Researcher: This site on the CotH protein from Janthinobacterium mixes aromatic and aliphatic side chains with acidic groups and loop backbone. A binder has to cover the greasy parts without stranding polar groups away from water.

The target sequence is: MRVNGKVAMQNGLRSPWVDVPYEPTLYHFLGPFDVYDREHTVGVELGTWNMNDPVQRAALIRRDITSQYKELSYRHRHALVAVLAQALQDPDYDFQAILEHDPESTYALPALWDDMDDPRAFFADIYRLAQQDWRDDLARAAAEERAGR

The starting minibinder, 70 residues long, is: MRRRRRRLLRLLFEAAVAERGEDPDAFYAAYQAGRPDVDLQFLIESLAQHYSDEELEEIIRQLRERRRRR

Co-folded model of the target and the binder:
């Protein structure tokens, strides 16, 4: 059954920890910022960051996204980045919806993240920094994909 | 708010940790403290985008079955 009406991307990978197909979504980038049941620790600390400031935004993305994700192999990270690349190439993609509270969602993002000035710029920054910080790993995954199709 | 769905995601977290032979309570405390194991909670929340409550229950059942065979 499709949960959101989309056909899952076929990458041949299994999810870490849970043996099901790896079907990355943009929500996977937001996990470090979920404050559910940790509001007084993570939530307080994240509340000190201004995500409308590009310098602070980039620093947080490097701290919590591109320097982390130890459980994702370089091939998983390549698949995750591909989902983001596809969304960014769609001028109609609604990045605001990813940041908004959804009654069906379990995510609880920090205060004001649903009122960010430019949600697309936030996700574009994630893409840019992932291309920089994971450069060799992403290039390796892409080369393997072409060779082993 | 979906109280049942939150409960299922917590159970999935616990089952996945236990299936690896790790301590679910210790892993959850680390999540609450803002300490490393962020991939697991976030993987589970990303997985939830694709699955109904009933499908999550089946995934949990399968993880528990694998745990028993260890």

How are its variants judged?

Modeller: All structures and binding outcomes here are computed, not measured. Each design is compared with the template, the best design up to that point.

Researcher: What does Q41P, in the binder's third helix, do?

Modeller: It ranks about level with the template and is not kept. Neither glutamine nor proline holds a steady target contact here. Elsewhere, binder A16 comes to touch target W17 while binder L43 leaves it.

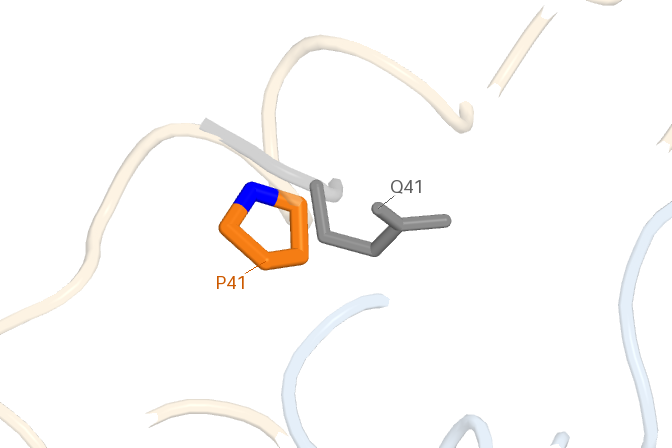
Q41P, with the old side chain gray and the new one orange; target residues, blue in close-ups, are too distant to be drawn here. In every panel, a dashed line is a polar contact in that particular model; only those that persist from model to model count as bonds in the text.

Researcher: And R20M, in the first helix?

Modeller: That design is predicted to bind far more weakly. Methionine lies against target W17 as arginine does, but the binder shifts and its F27 loses that ring. Arginine's charged, hydrogen-bonding tip may help set the pose.

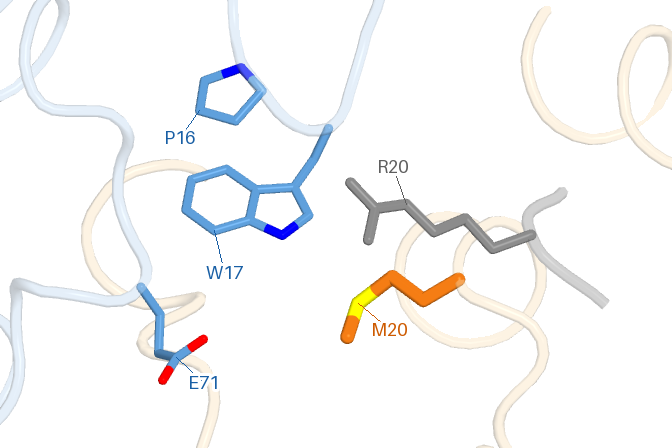
R20M beside target P16, W17 and E71.

Researcher: How about L43S, in the third helix?

Modeller: It ranks higher and becomes the template. Leucine only rests against target W17, whereas serine keeps that contact and adds a hydrogen bond to the W17 backbone. A small polar side chain seems to suit this loop, where peptide groups are available as partners.

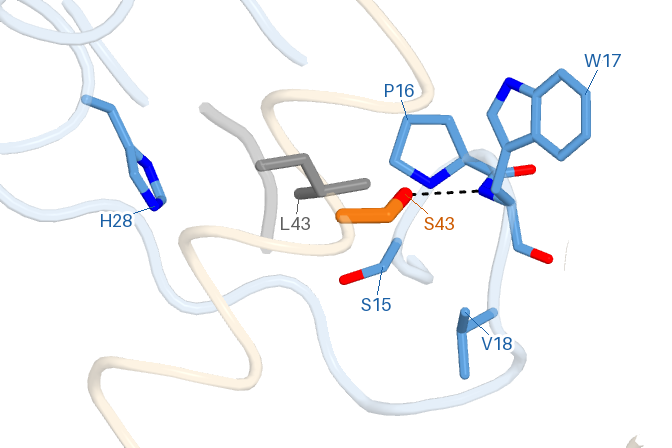
L43S with target S15, P16, W17, V18 and H28.

Researcher: What does Q41P do with S43 in place?

Modeller: It scores below the template. Binder Q41 now hydrogen-bonds to the backbone of target G31, and proline loses that contact. The pose moves, and binder D37 loses its hydrogen bond to target W17. Proline lacks a backbone NH and may distort the helix in a way this template tolerates less well.

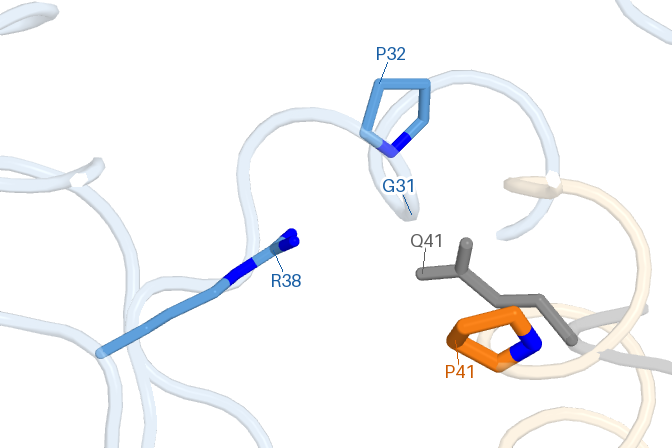
Q41P near target G31, P32 and R38.

Researcher: What about E22H, in the loop after the first helix?

Modeller: The calculation disfavors it. Glutamate only grazes target W17, and histidine has no steady partner. Binder V38 leaves target E71, and binder E45 nears the like charge of target D34, but the local contacts offer no clear explanation.

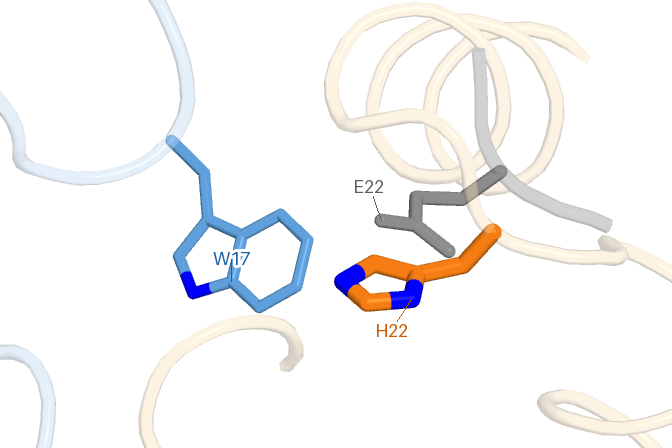
E22H next to target W17.

Researcher: How does A48Y, in the third helix, fare?

Modeller: It is a poorer predicted binder. Alanine brushes target T106, while the much larger tyrosine finds no lasting contact. Hydrogen bonds from binder D37 to target W17 and from binder E45 to target Y107 also go, so the bulk may disturb the surrounding fit.

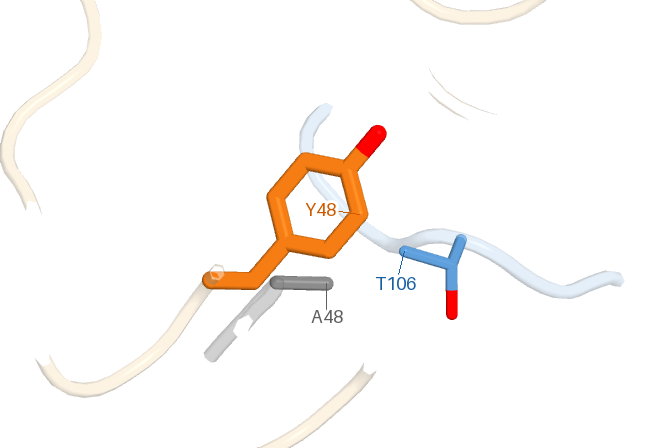
A48Y next to target T106.

Researcher: What happens with R5D/Y28W/Q41P, across the first three helices?

Modeller: The design ranks far lower. Binder position 5 loses target T106, and positions 28 and 41 lose hydrogen bonds to target D37 and G31 respectively. Tryptophan lacks tyrosine's hydroxyl, a good partner for a carboxylate. The binder also changes pose, and the blame cannot be assigned to one mutation.

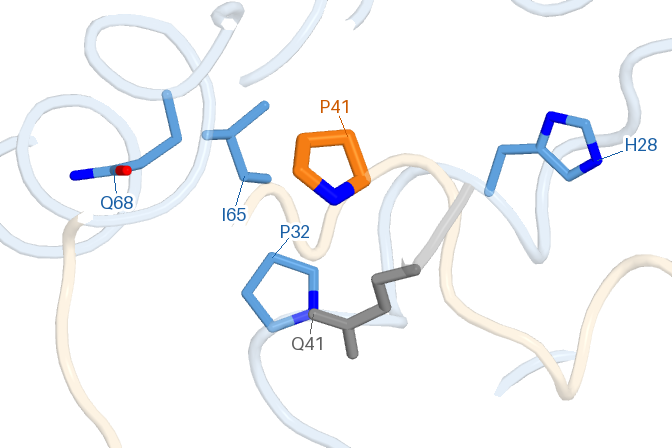
Q41P, with the old binder laid onto the new pose, near target H28, P32, I65 and Q68.

Researcher: And D39L, near the start of the third helix?

Modeller: It is predicted to bind more tightly and is carried forward with S43. Aspartate sits against target P16 and L72; leucine keeps both and reaches target E71, while binder F42 gains target P16. The likely benefit is replacing a charge with hydrocarbon beside nonpolar residues and an acid.

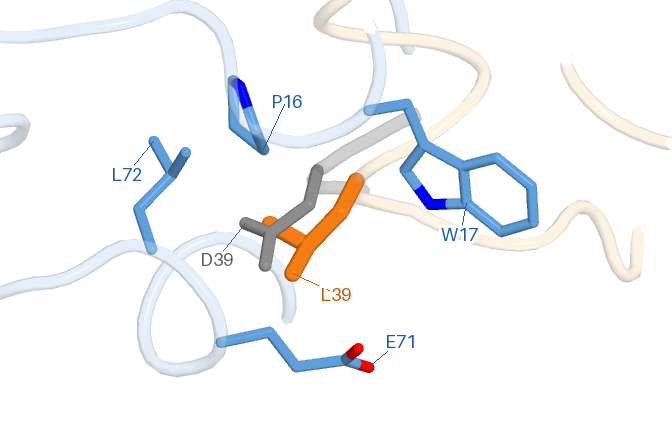
D39L among target P16, W17, E71 and L72.

Researcher: What about L47F, further along that helix?

Modeller: It scores far below the template. Both side chains lie on target V18 and V20, so the partners alone don't explain the drop. Binder V38 loses target E71, perhaps because the larger, rigid ring changes how the helix sits.

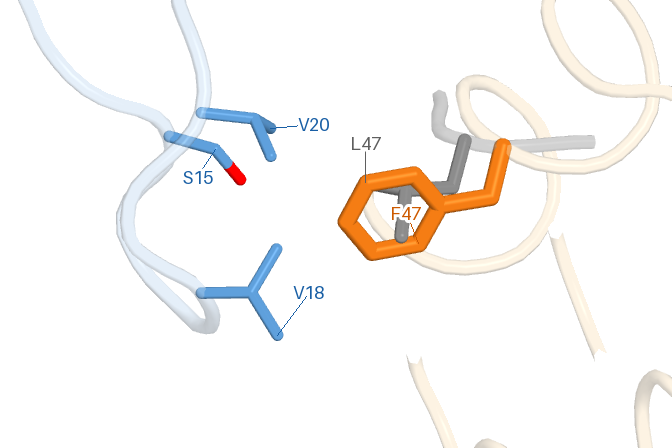
L47F with target S15, V18 and V20.

Researcher: How does Q41N compare?

Modeller: It ranks about the same, and the template keeps glutamine. The shorter amide only skims target G31 and P32, giving up the hydrogen bond to the G31 backbone. That bond appears dispensable, which suggests that proline's earlier cost comes from its effect on the helix.

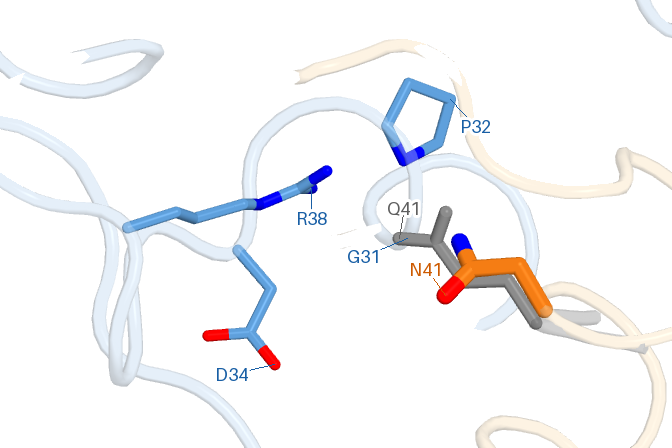
Q41N near target G31, P32, D34 and R38.

Researcher: What of R6L/F27W/E55L, in the first, second and fourth helices?

Modeller: That combination is strongly disfavored by the calculation. Binder position 6 trades target Y36 for T106, position 27 loses target W17, and position 55 loses target V3 and a salt bridge to target K6. The pose shifts too, and any of these changes could contribute.

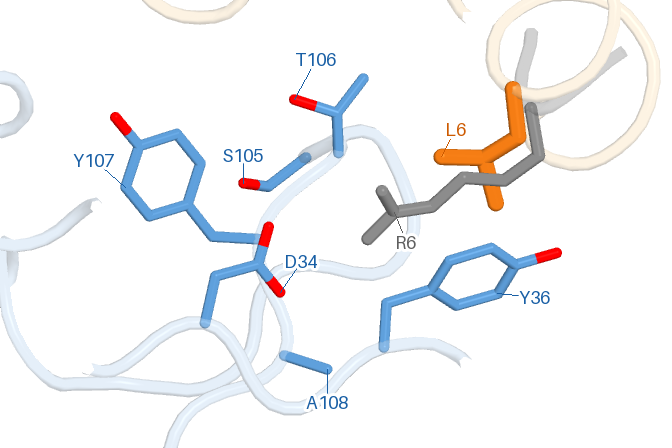
R6L with target D34, Y36 and S105 through A108.

Researcher: And Q41P on the template carrying both L39 and S43?

Modeller: Here it is predicted to bind far more weakly. The hydrogen bond to target G31 goes and the binder moves, its V38 leaving target Q68 and Y69 and its D37 leaving target W17. The cost of proline evidently depends on the interface around it.

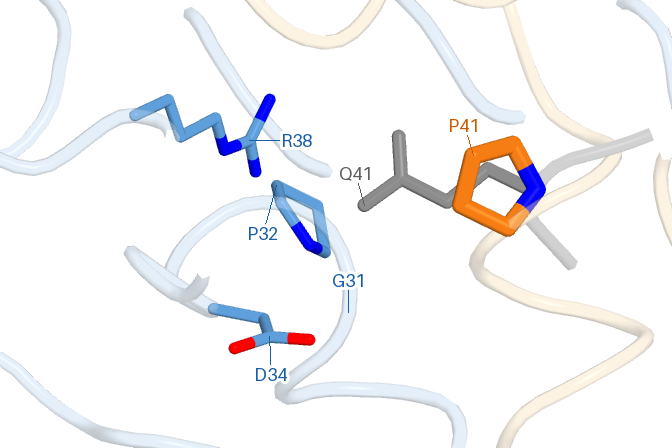
Q41P beside target G31, P32, D34 and R38.

Researcher: What does S43E/E45A/Q49R do, all in the third helix?

Modeller: It ranks lower. Binder E43 keeps a hydrogen bond to target S15 but loses the one to the W17 backbone. Binder A45 removes a like charge near target D34 but gives up target Y107. Binder R49 adds a hydrogen bond to target Y27 and a salt bridge to target D102. Those gains apparently fail to cover the losses.

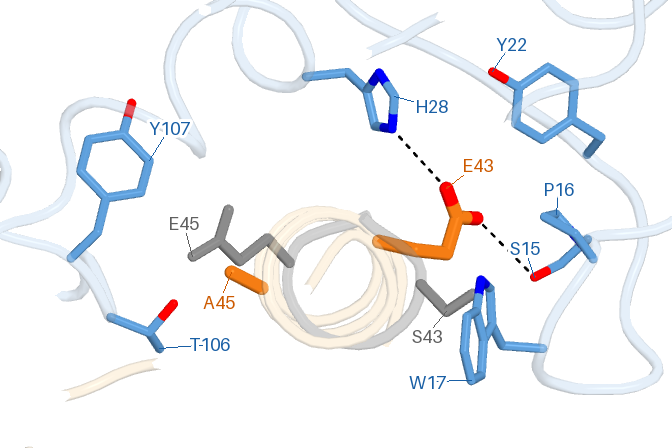
S43E/E45A with target residues including S15, W17, Y22, T106 and Y107.

Researcher: And S43E alone?

Modeller: It is a far poorer predicted binder. Glutamate again bonds to target S15 but not to the W17 backbone, and the pose changes. It is probably too long, and its carboxylate cannot donate a hydrogen bond as a hydroxyl can. The accompanying mutations in the previous design may soften this cost.

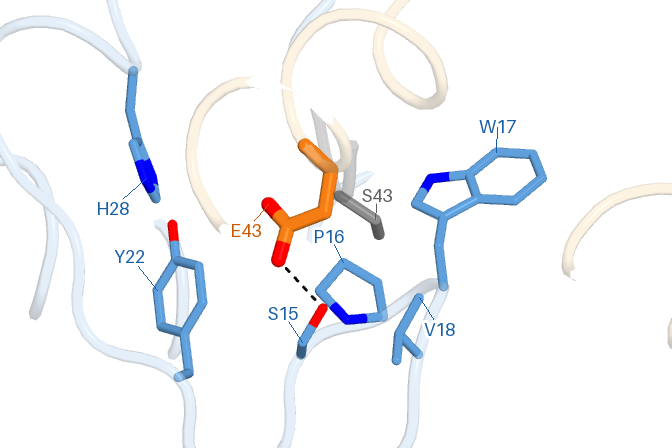
S43E with target S15 through V18, Y22 and H28.

Researcher: What about S43V?

Modeller: Valine scores far below the template. It touches target W17 and V18 but cannot make serine's hydrogen bonds to target S15 and the W17 backbone. Taken with leucine and glutamate, this suggests that the position needs both small size and a hydroxyl.

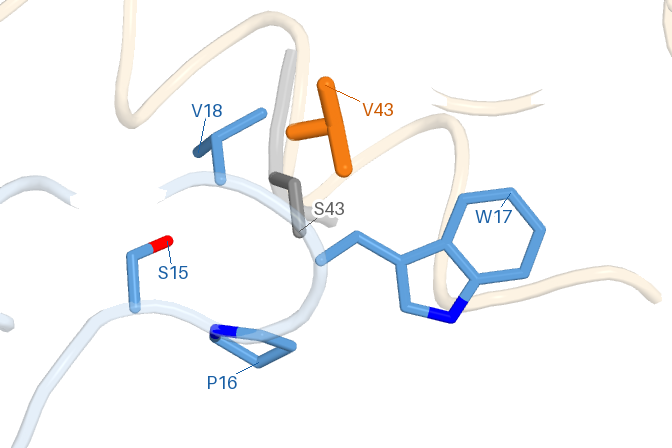
S43V against target S15, P16, W17 and V18.

Researcher: How does D37N/E45T/Q49E fare, in the third helix and the loop before it?

Modeller: The calculation favors it, and all three mutations enter the template. Binder N37 stays against target W17, though without aspartate's hydrogen bond. Binder T45 keeps target Y107, adds G31 and removes the negative charge near target D34. At binder position 49, glutamine only touches target Y27, while glutamate also hydrogen-bonds to target T25 and H28. Less repulsion and new hydrogen bonds are plausible reasons, but no design separates them.

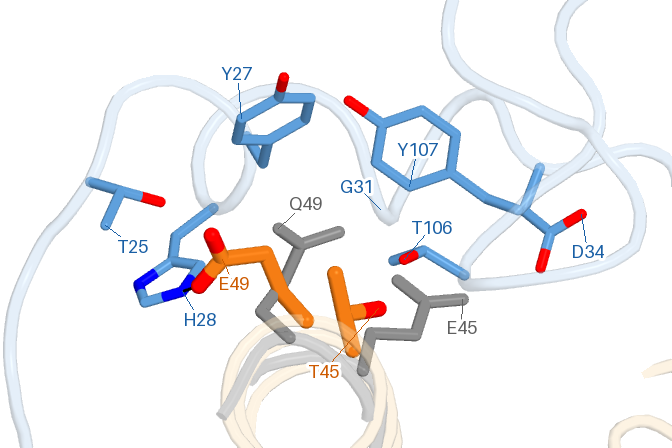
E45T/Q49E with target T25, Y27, H28, G31, D34, T106 and Y107.

Researcher: What does L39I do?

Modeller: It is predicted to bind more weakly. Isoleucine meets the same target residues, P16, E71 and L72, so any local cause is subtle; branching nearer the backbone may fit less well. Further away, binder R5 and R6 lose hydrogen bonds to the backbone of target S105 and P103, though R6 finds other partners.

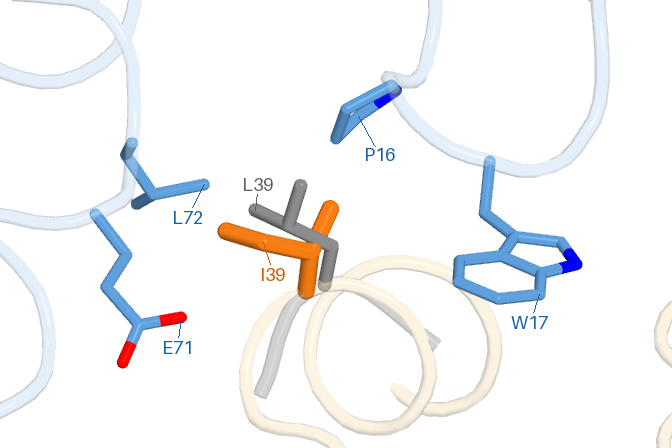
L39I among target P16, W17, E71 and L72.

Researcher: And F42S, a helical turn along?

Modeller: That design ranks far lower. Phenylalanine fills a pocket lined by target P16, Y22, H28, Y69, L72 and L80, whereas serine scarcely reaches Y22, H28 and L72. Removing the ring presumably leaves this largely hydrophobic hollow unfilled.

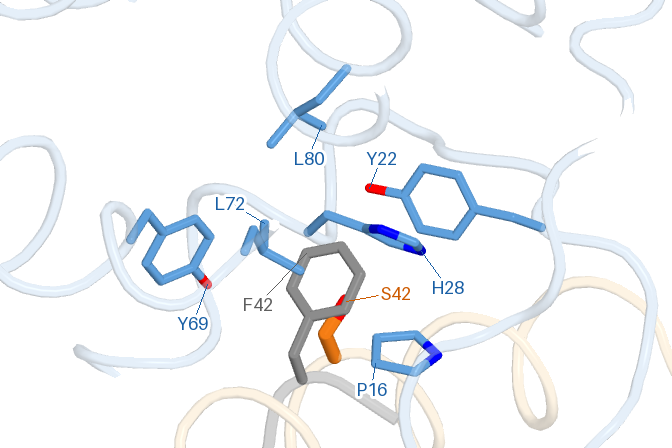
F42S surrounded by target P16, Y22, H28, Y69, L72 and L80.

Researcher: What about R2V/V38I/L47Q, at the N-terminus and in the third helix?

Modeller: It is a much poorer predicted binder. Binder V2 makes fuller contact with target E104 than arginine does, and I38 keeps target E71 while swapping Q68 for Y69. Binder Q47 only grazes target V18 and V20, which leucine covers. Losing that nonpolar contact is a plausible cause, but it is not tested alone.

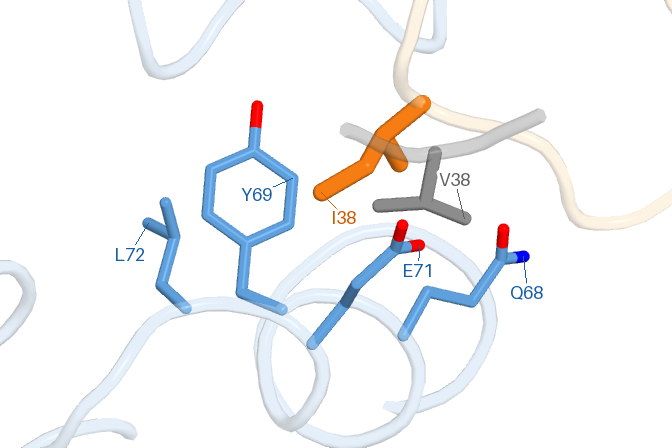
V38I with target Q68, Y69, E71 and L72.

Researcher: Which design is best overall?

Modeller: The one carrying D37N/D39L/L43S/E45T/Q49E. It ranks far higher than the start, and its interface is predicted with confidence.

Its sequence is: MRRRRRRLLRLLFEAAVAERGEDPDAFYAAYQAGRPNVLLQFSITSLAEHYSDEELEEIIRQLRERRRRR

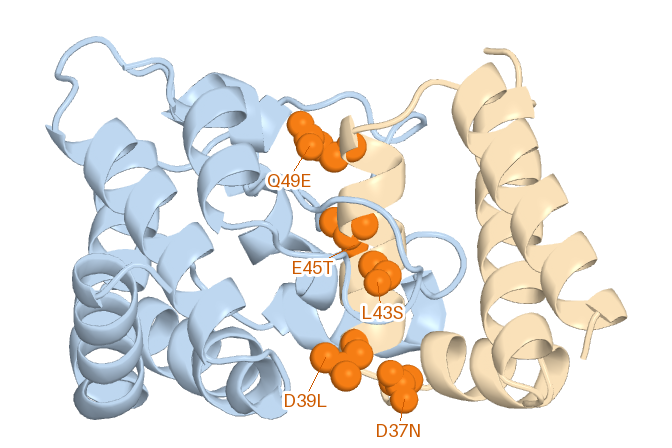
The whole final complex, with the target pale blue, the binder pale orange and the side chains that differ from the start as orange spheres.

Researcher: What does this target want from a binder?

Modeller: The predictions favor a third helix that combines closely fitted nonpolar side chains with well-placed polar ones. Binder F42 supplies a ring for the pocket around target Y22, Y69 and L72. Leucine is preferred at 39, against target P16 and L72, and at 47, against target V18 and V20. Between them, serine at 43 hydrogen-bonds to target S15 and the backbone of W17 and V18. Binder N37, T45 and E49 are favored as a group, placing a neutral residue near target D34 and an acceptor by target T25 and H28.

Around that helix, binder R20, F27 and L40 flank target W17, while binder Y28, Y31 and Q32 hydrogen-bond to the target loop from Y36 to R38. The predictions argue against proline at binder position 41 once S43 is present, methionine at 20, histidine at 22, larger side chains at 43, serine at 42, aspartate or isoleucine at 39, and added aromatic bulk at 47 or 48.